User: Which surface of the target does this nanobody cover? The target is a DUF4248 domain-containing protein from Bacteroidaceae, possibly just one domain of it.

Target sequence: MKKEEETFAIRTYDKAELASLYCPGREPGAALQNLYRWIRRIPRLTEELNATGYNKYRHCYLKQEVEIIVKYLGEP

Starting nanobody: EVQLVESGGGLVQPGRSLTLSCAASGFNIELVTIGWYRQAPGKQRELVAAIRRESTKYADSVKGRFTISRDNAKNSIYLQMNSLRPEDTALYYCAAIWELLGLSYWGQGTQVTVSS

The predicted pose of the binder on its target:
Amino acid sequence: MKKEEETFAIRTYDKAELASLYCPGREPGAALQNLYRWIRRIPRLTEELNATGYNKYRHCYLKQEVEIIVKYLGEP
Amino acid sequence: EVQLVESGGGLVQPGRSLTLSCAASGFNIELVTIGWYRQAPGKQRELVAAIRRESTKYADSVKGRFTISRDNAKNSIYLQMNSLRPEDTALYYCAAIWELLGLSYWGQGTQVTVSS
């Protein structure tokens, strides 16, 4: 049985997991598409992610990548 | 290029009202702690009011007189200051704080002077 996160913390997240924190009440796939859209809307966010060697094919955001996302989108 | 630009300061008589504005750019203000701080000459900078999501916090000295608000469409916050007193005279700063990252950004400040 999966346990739900009680509070947000800066750490590695599955991409769908982080998206659900930003977009509660949405289906996970829809939340993920929304998070991608929010990130693409902010060119500097994308630039900073790419500067870390971000691998878009990975299913998770690493701690450093989560820090960058939080800087631009805020704490969910 | 995170930016915070304050405006609305000025000279006002005691008992009058004033509204400060802070326009933010380069980040989403809703999920960040953002608010107003003030510093009078020779004093330490102090929190006046802050907002994050639907939570607000006020210094005891301004409760009931000042109201912070946020307009997400304009990515801006406001401070409505009513019943101003000479003790409210200070340089008022807009600041945004990422507590989990240990980051903060500060505006240049806008002067509020309450005097006869």

Model: The modelled site spans the target's last helix and the tail after it, along with parts of neighbouring helices and a loop near the N-terminus. All structures and effects on binding discussed here are inferred by computation, not observed in experiments. Residues are numbered sequentially along each chain, without an antibody numbering scheme.

User: The starting design has no reliable pose, so its CDR2 residue R53 has no contacts to describe. What does R53K do?

Model: It ranks higher and becomes the best design so far. The complex now has a defined pose, in which K53 only grazes target E75 and P76. Such light contact does not explain the gain.

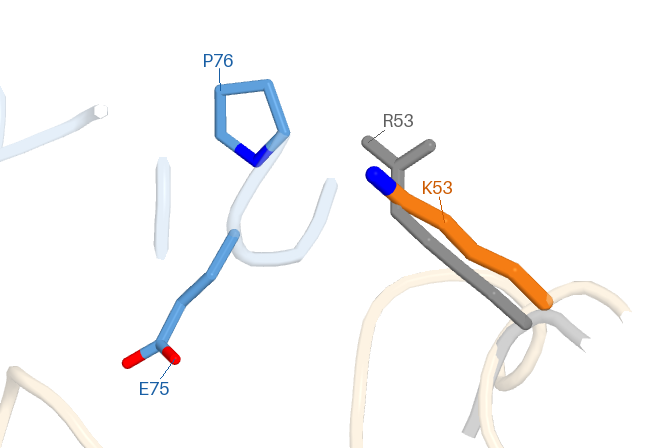
R53K is shown near target E75 and P76, with the old side chain gray, the new one orange and the target's residues blue. Here and below, any dashes link polar atoms that lie close in one sampled model; the description keeps to bonds found in a majority of the models.

User: In CDR1, N28 makes a backbone-to-backbone hydrogen bond with target Y72. How does N28K fare?

Model: This design is far inferior by the score, so N28 stays. The nanobody can no longer be placed with confidence. Lysine could in principle make the same backbone bond, so that contact does not account for the drop.

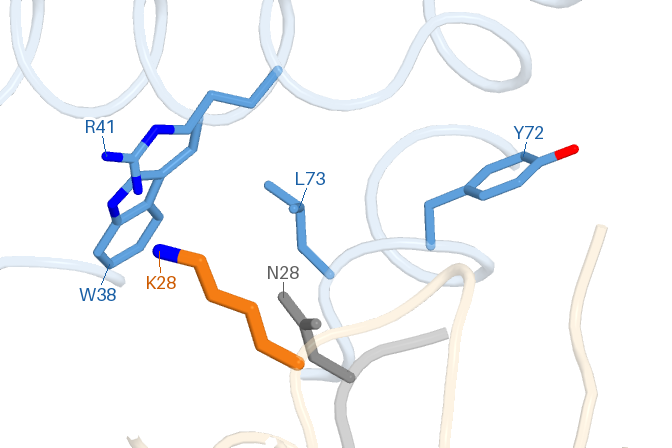
N28K is shown with target W38, R41, Y72 and L73.

User: What about R52F? In CDR2, R52 hydrogen-bonds to the backbone of target E75.

Model: The change is predicted to be strongly deleterious, and no dependable pose remains. A phenyl ring cannot donate a hydrogen bond, so the change probably removes a polar anchor on the target's tail.

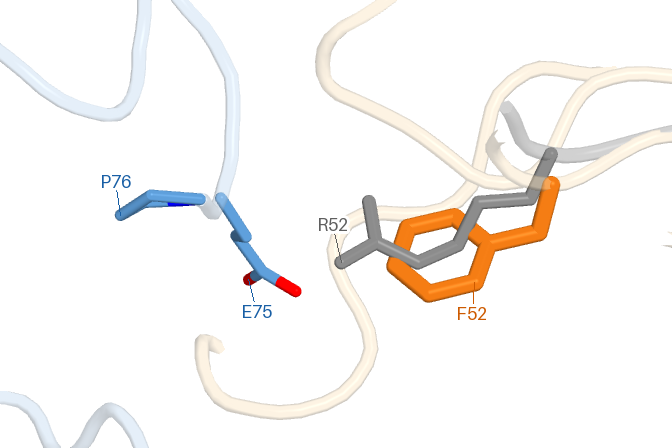
R52F is laid onto the earlier design's pose beside target E75 and P76.

User: L103 in CDR3 just brushes target K71. What happens with L103D?

Model: It ranks far lower, and the binding geometry becomes uncertain. An aspartate near a lysine might suggest a salt bridge, but much of a lysine side chain is hydrocarbon. Leucine may suit that nonpolar stretch, or it may support the shape of CDR3.

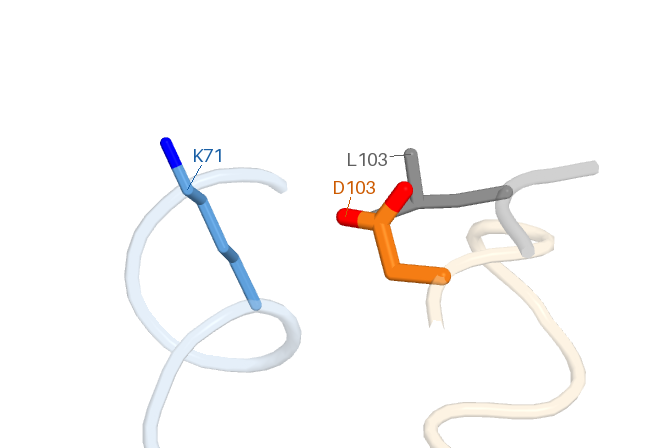
L103D is shown next to target K71.

User: L31 in CDR1 rests against target Y22 and G74, and its backbone bonds to that of target E75. How does L31F compare?

Model: It is superior by the score and is carried forward with R53K. F31 keeps those contacts and also packs against target W38, E75 and P76. The larger, flat ring probably fills the space between the target's aromatic residues and its tail more completely.

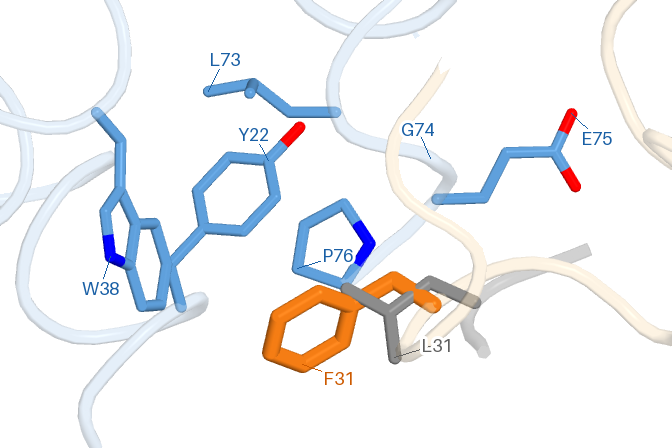
L31F is shown among target Y22, W38, L73, G74, E75 and P76.

User: In CDR3, W98 lies against target V70, K71 and E75 and hydrogen-bonds to the backbone of V70 and K71. What does W98F do?

Model: It ranks lower than the best design so far. F98 retains only the packing against target K71, and binder L101 loses its backbone hydrogen bond to target E75. Phenylalanine is smaller and lacks the indole NH, which likely loosens the loop's seat on the end of the helix.

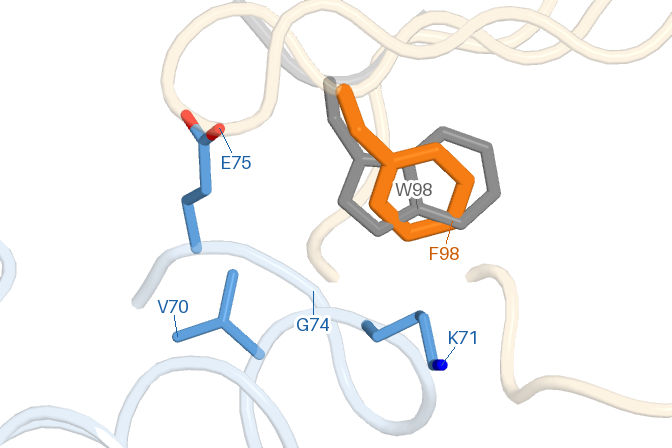
W98F is shown with target V70, K71, G74 and E75.

User: And W98Y, replacing the same tryptophan on target V70, K71 and E75?

Model: That design is far inferior by the score. Y98 touches target K71 and bonds to its backbone, but loses V70 and E75. Binder R52 gains packing against target E75, while binder L101 loses its bond to it. A ring with a donor is apparently not enough, perhaps because tyrosine holds its donor in a different place.

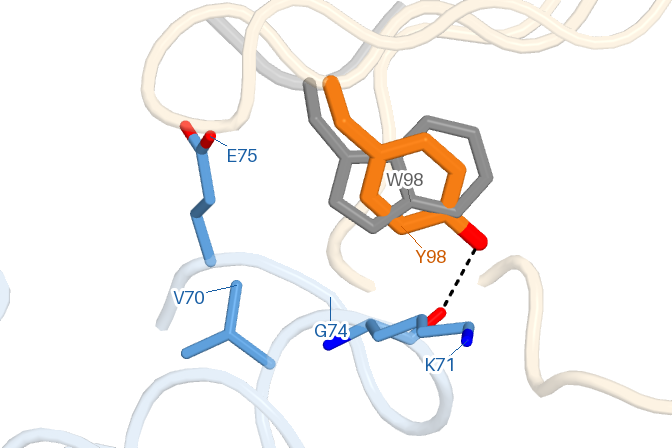
W98Y is shown beside target V70, K71, G74 and E75.

User: V32 in CDR1 makes only faint contact with target G74. How does V32Q rank?

Model: Far lower. Q32 sits more closely against target G74, but binder F31 loses both its packing and its backbone bond with target E75, and binder L101 loses its bond there too. The longer, polar side chain seems to gain a local contact by disturbing the loops around it.

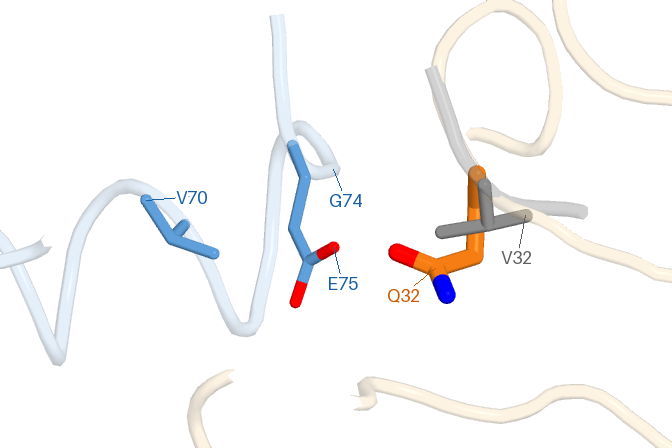
V32Q is shown with target V70, G74 and E75.

User: L100 in CDR3 contacts target F8, I10 and E75, and its backbone hydrogen-bonds to E75. What is the effect of L100A?

Model: It is predicted to be about neutral, and L100 stays. A100 still meets target F8 and I10 and keeps the hydrogen bond, though it no longer packs against E75, and binder W98 loses its packing with target V70. This suggests that the backbone matters more here than side-chain bulk.

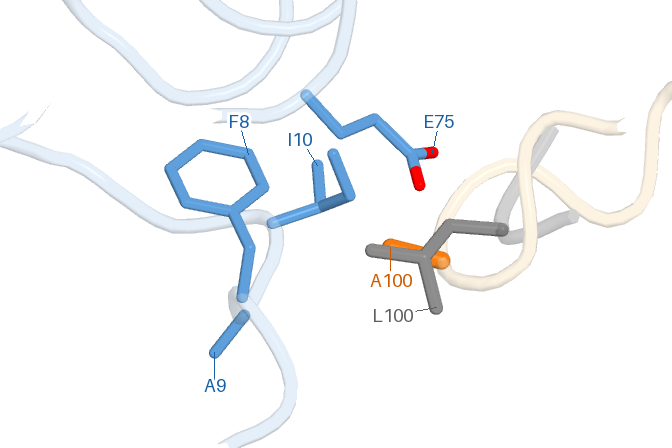
L100A is shown with target F8, A9, I10 and E75.

User: What if that leucine, against target F8, I10 and E75, is enlarged with L100Y?

Model: The design ranks about the same, so leucine is again retained. Y100 makes the same contacts, while binder F31 loses touch with target P76. With both a small and a large replacement tolerated, this spot is probably fairly open.

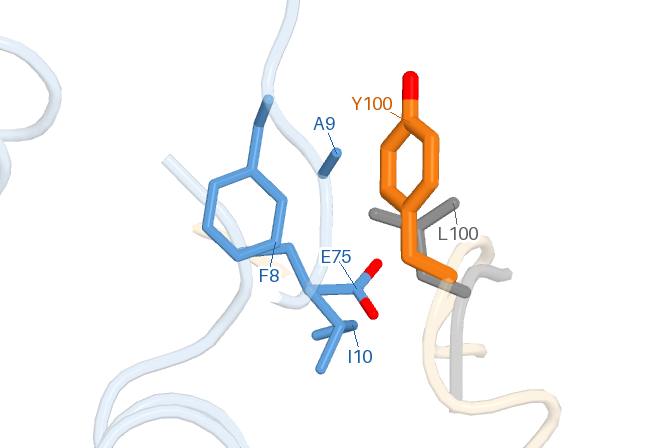
L100Y is shown beside target F8, A9, I10 and E75.

User: Back in CDR2, where R52 bonds to the backbone of target E75, what does R52E do?

Model: It is predicted to be strongly deleterious and leaves no trustworthy pose. Like phenylalanine, glutamate cannot donate the hydrogen bond that arginine supplies. Its negative charge may also be unwelcome near target E75.

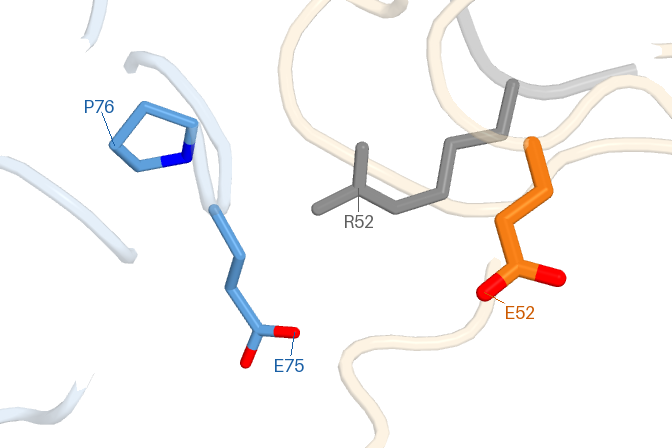
R52E is laid onto the earlier design's pose near target E75 and P76.

User: How about V32T, at the CDR1 valine that grazes target G74?

Model: By the score it is far inferior. T32 grazes G74 just as valine does, but target E75 loses its packing with binder W98 and its bond from binder L101. Threonine is close to valine in shape, so, taken with V32Q, this suggests that the position needs a nonpolar side chain to support the binding loops.

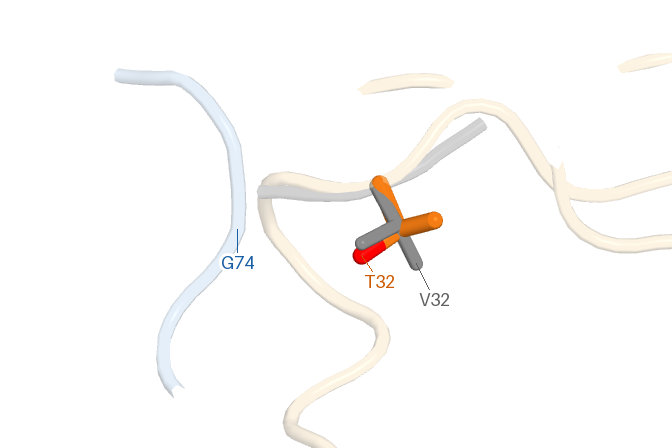
V32T is shown next to target G74.

User: In the best design so far, N28 has its backbone bond with target Y72 and also leans on target L73. What does N28K do here?

Model: It ranks higher and is kept, joining R53K/L31F. K28 preserves those contacts and adds packing against target W38, probably through its long hydrocarbon stem. The same change ranks far lower when the binder has L31, and that is the only difference between the backgrounds. F31 may settle CDR1 so that a longer side chain can lie against W38.

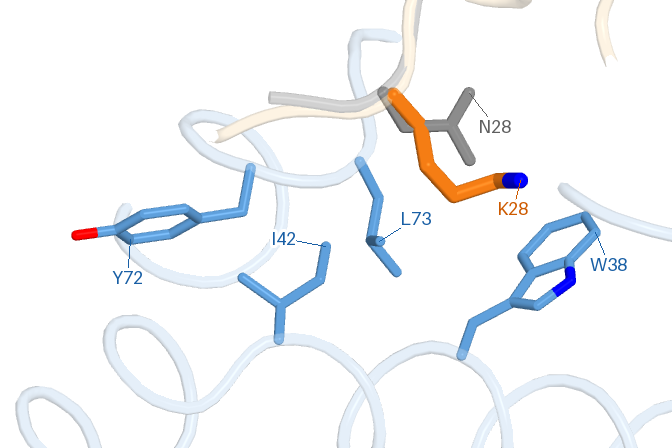
N28K is shown with target W38, I42, Y72 and L73.

User: Binder W98 now bonds to the backbone of target V70 and sits against V70, K71 and E75. How does W98H fare?

Model: It ranks far lower, with no convincing placement on the target. Histidine has a ring NH, but it is smaller and more polar, and probably cannot supply both the reach and the packing of tryptophan.

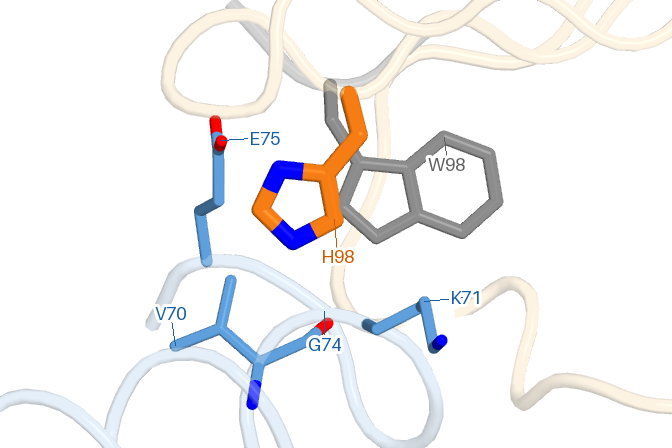
W98H is laid onto the earlier design's pose with target V70, K71, G74 and E75.

User: Binder K28 lies against target W38 and L73, with the backbone bond to Y72. What about K28M?

Model: The change is predicted to be beneficial, making R53K/L31F/N28M the best design so far. M28 has the same partners as K28, so the contacts alone do not explain the gain. Plausibly, methionine offers similar reach without placing a charge on a hydrophobic patch.

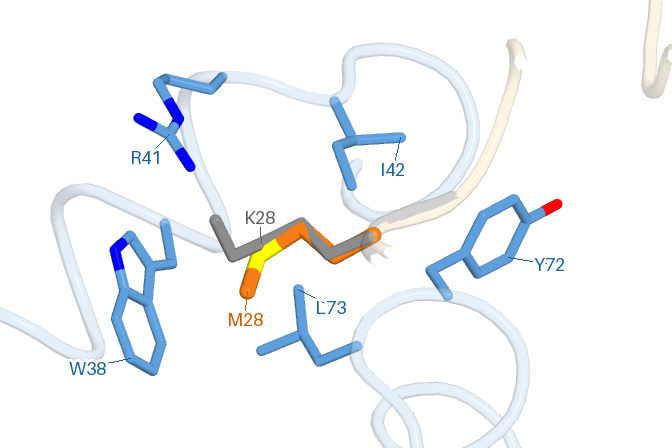
K28M is shown among target W38, R41, I42, Y72 and L73.

User: In this design, W98 packs against target V70, K71 and E75 and bonds to the backbone of V70 and K71. What does W98M do?

Model: It is inferior by the score, so tryptophan stays. M98 contacts only target K71, and binder L101 loses its bond to target E75. As with phenylalanine, hydrophobic character alone appears unable to replace a broad ring bearing a donor.

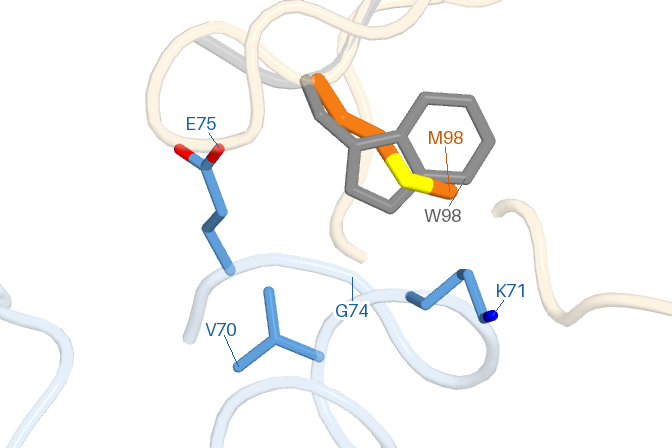
W98M is shown with target V70, K71, G74 and E75.

User: L101 in CDR3 sits among target I10, E67, V70 and K71, with its backbone bonded to target E75. How does L101F compare?

Model: It ranks far lower and is not kept. F101 still meets target E67, V70 and K71 but loses I10 and the bond to E75. Binder W98 also loses packing with target V70 and E75, and binder E99 loses its backbone bond to E75. The ring is probably too bulky for this niche and shifts CDR3.

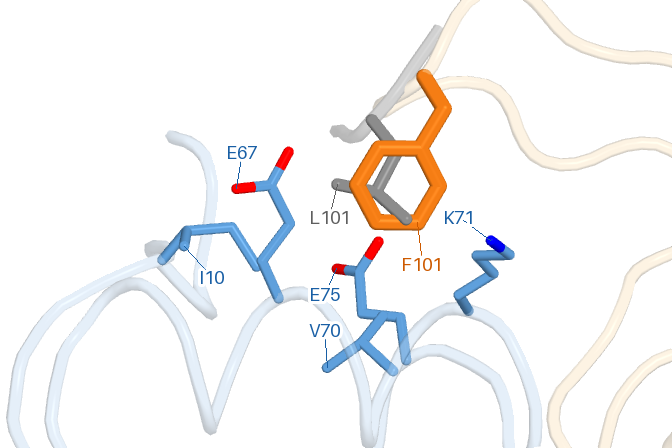
L101F is shown among target I10, E67, V70, K71 and E75.

User: Which design is the best overall?

Model: N28M/L31F/R53K, which ranks far higher than the start and has a confidently predicted interface.

Its sequence is: EVQLVESGGGLVQPGRSLTLSCAASGFMIEFVTIGWYRQAPGKQRELVAAIRKESTKYADSVKGRFTISRDNAKNSIYLQMNSLRPEDTALYYCAAIWELLGLSYWGQGTQVTVSS

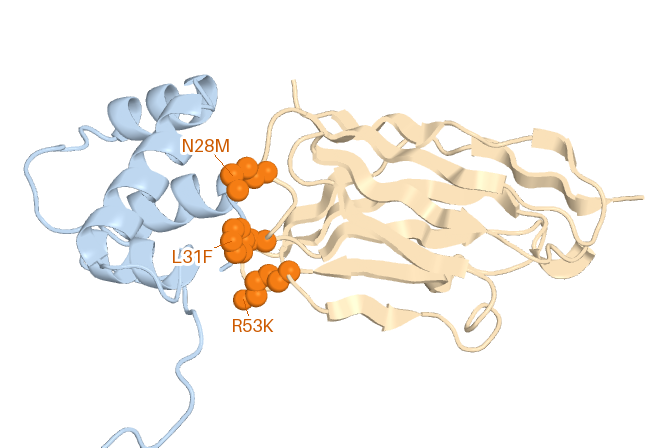
The whole final complex is shown with the target pale blue, the binder pale orange and the side chains changed by N28M/L31F/R53K as orange spheres.

User: What does this target want from a binder?

Model: The predictions favor hydrophobic packing around a network of hydrogen bonds centred on target E75. That residue bonds to the backbone of binder F31, E99, L100 and L101, and its own backbone accepts a bond from binder R52.

In CDR1, they favor an aromatic F31 between target Y22, W38 and the tail and, with F31 present, a long, uncharged M28 against target W38 and L73. Binder F27 rests on target Y72 but is not varied. In CDR2, they favor the donor R52, and lysine over arginine at 53 for no clear reason. In CDR3, they favor W98, which both covers and hydrogen-bonds to target V70 and K71, and leucine over phenylalanine at 101. Binder position 100 is permissive, accepting alanine, leucine or tyrosine.

They disfavor replacing binder R52 or W98, and putting polar or charged side chains at binder V32 or L103, even though these last two make only modest contact with the target. Every design seen to lose the bond between binder L101 and target E75 ranks lower, even when it gains a contact elsewhere.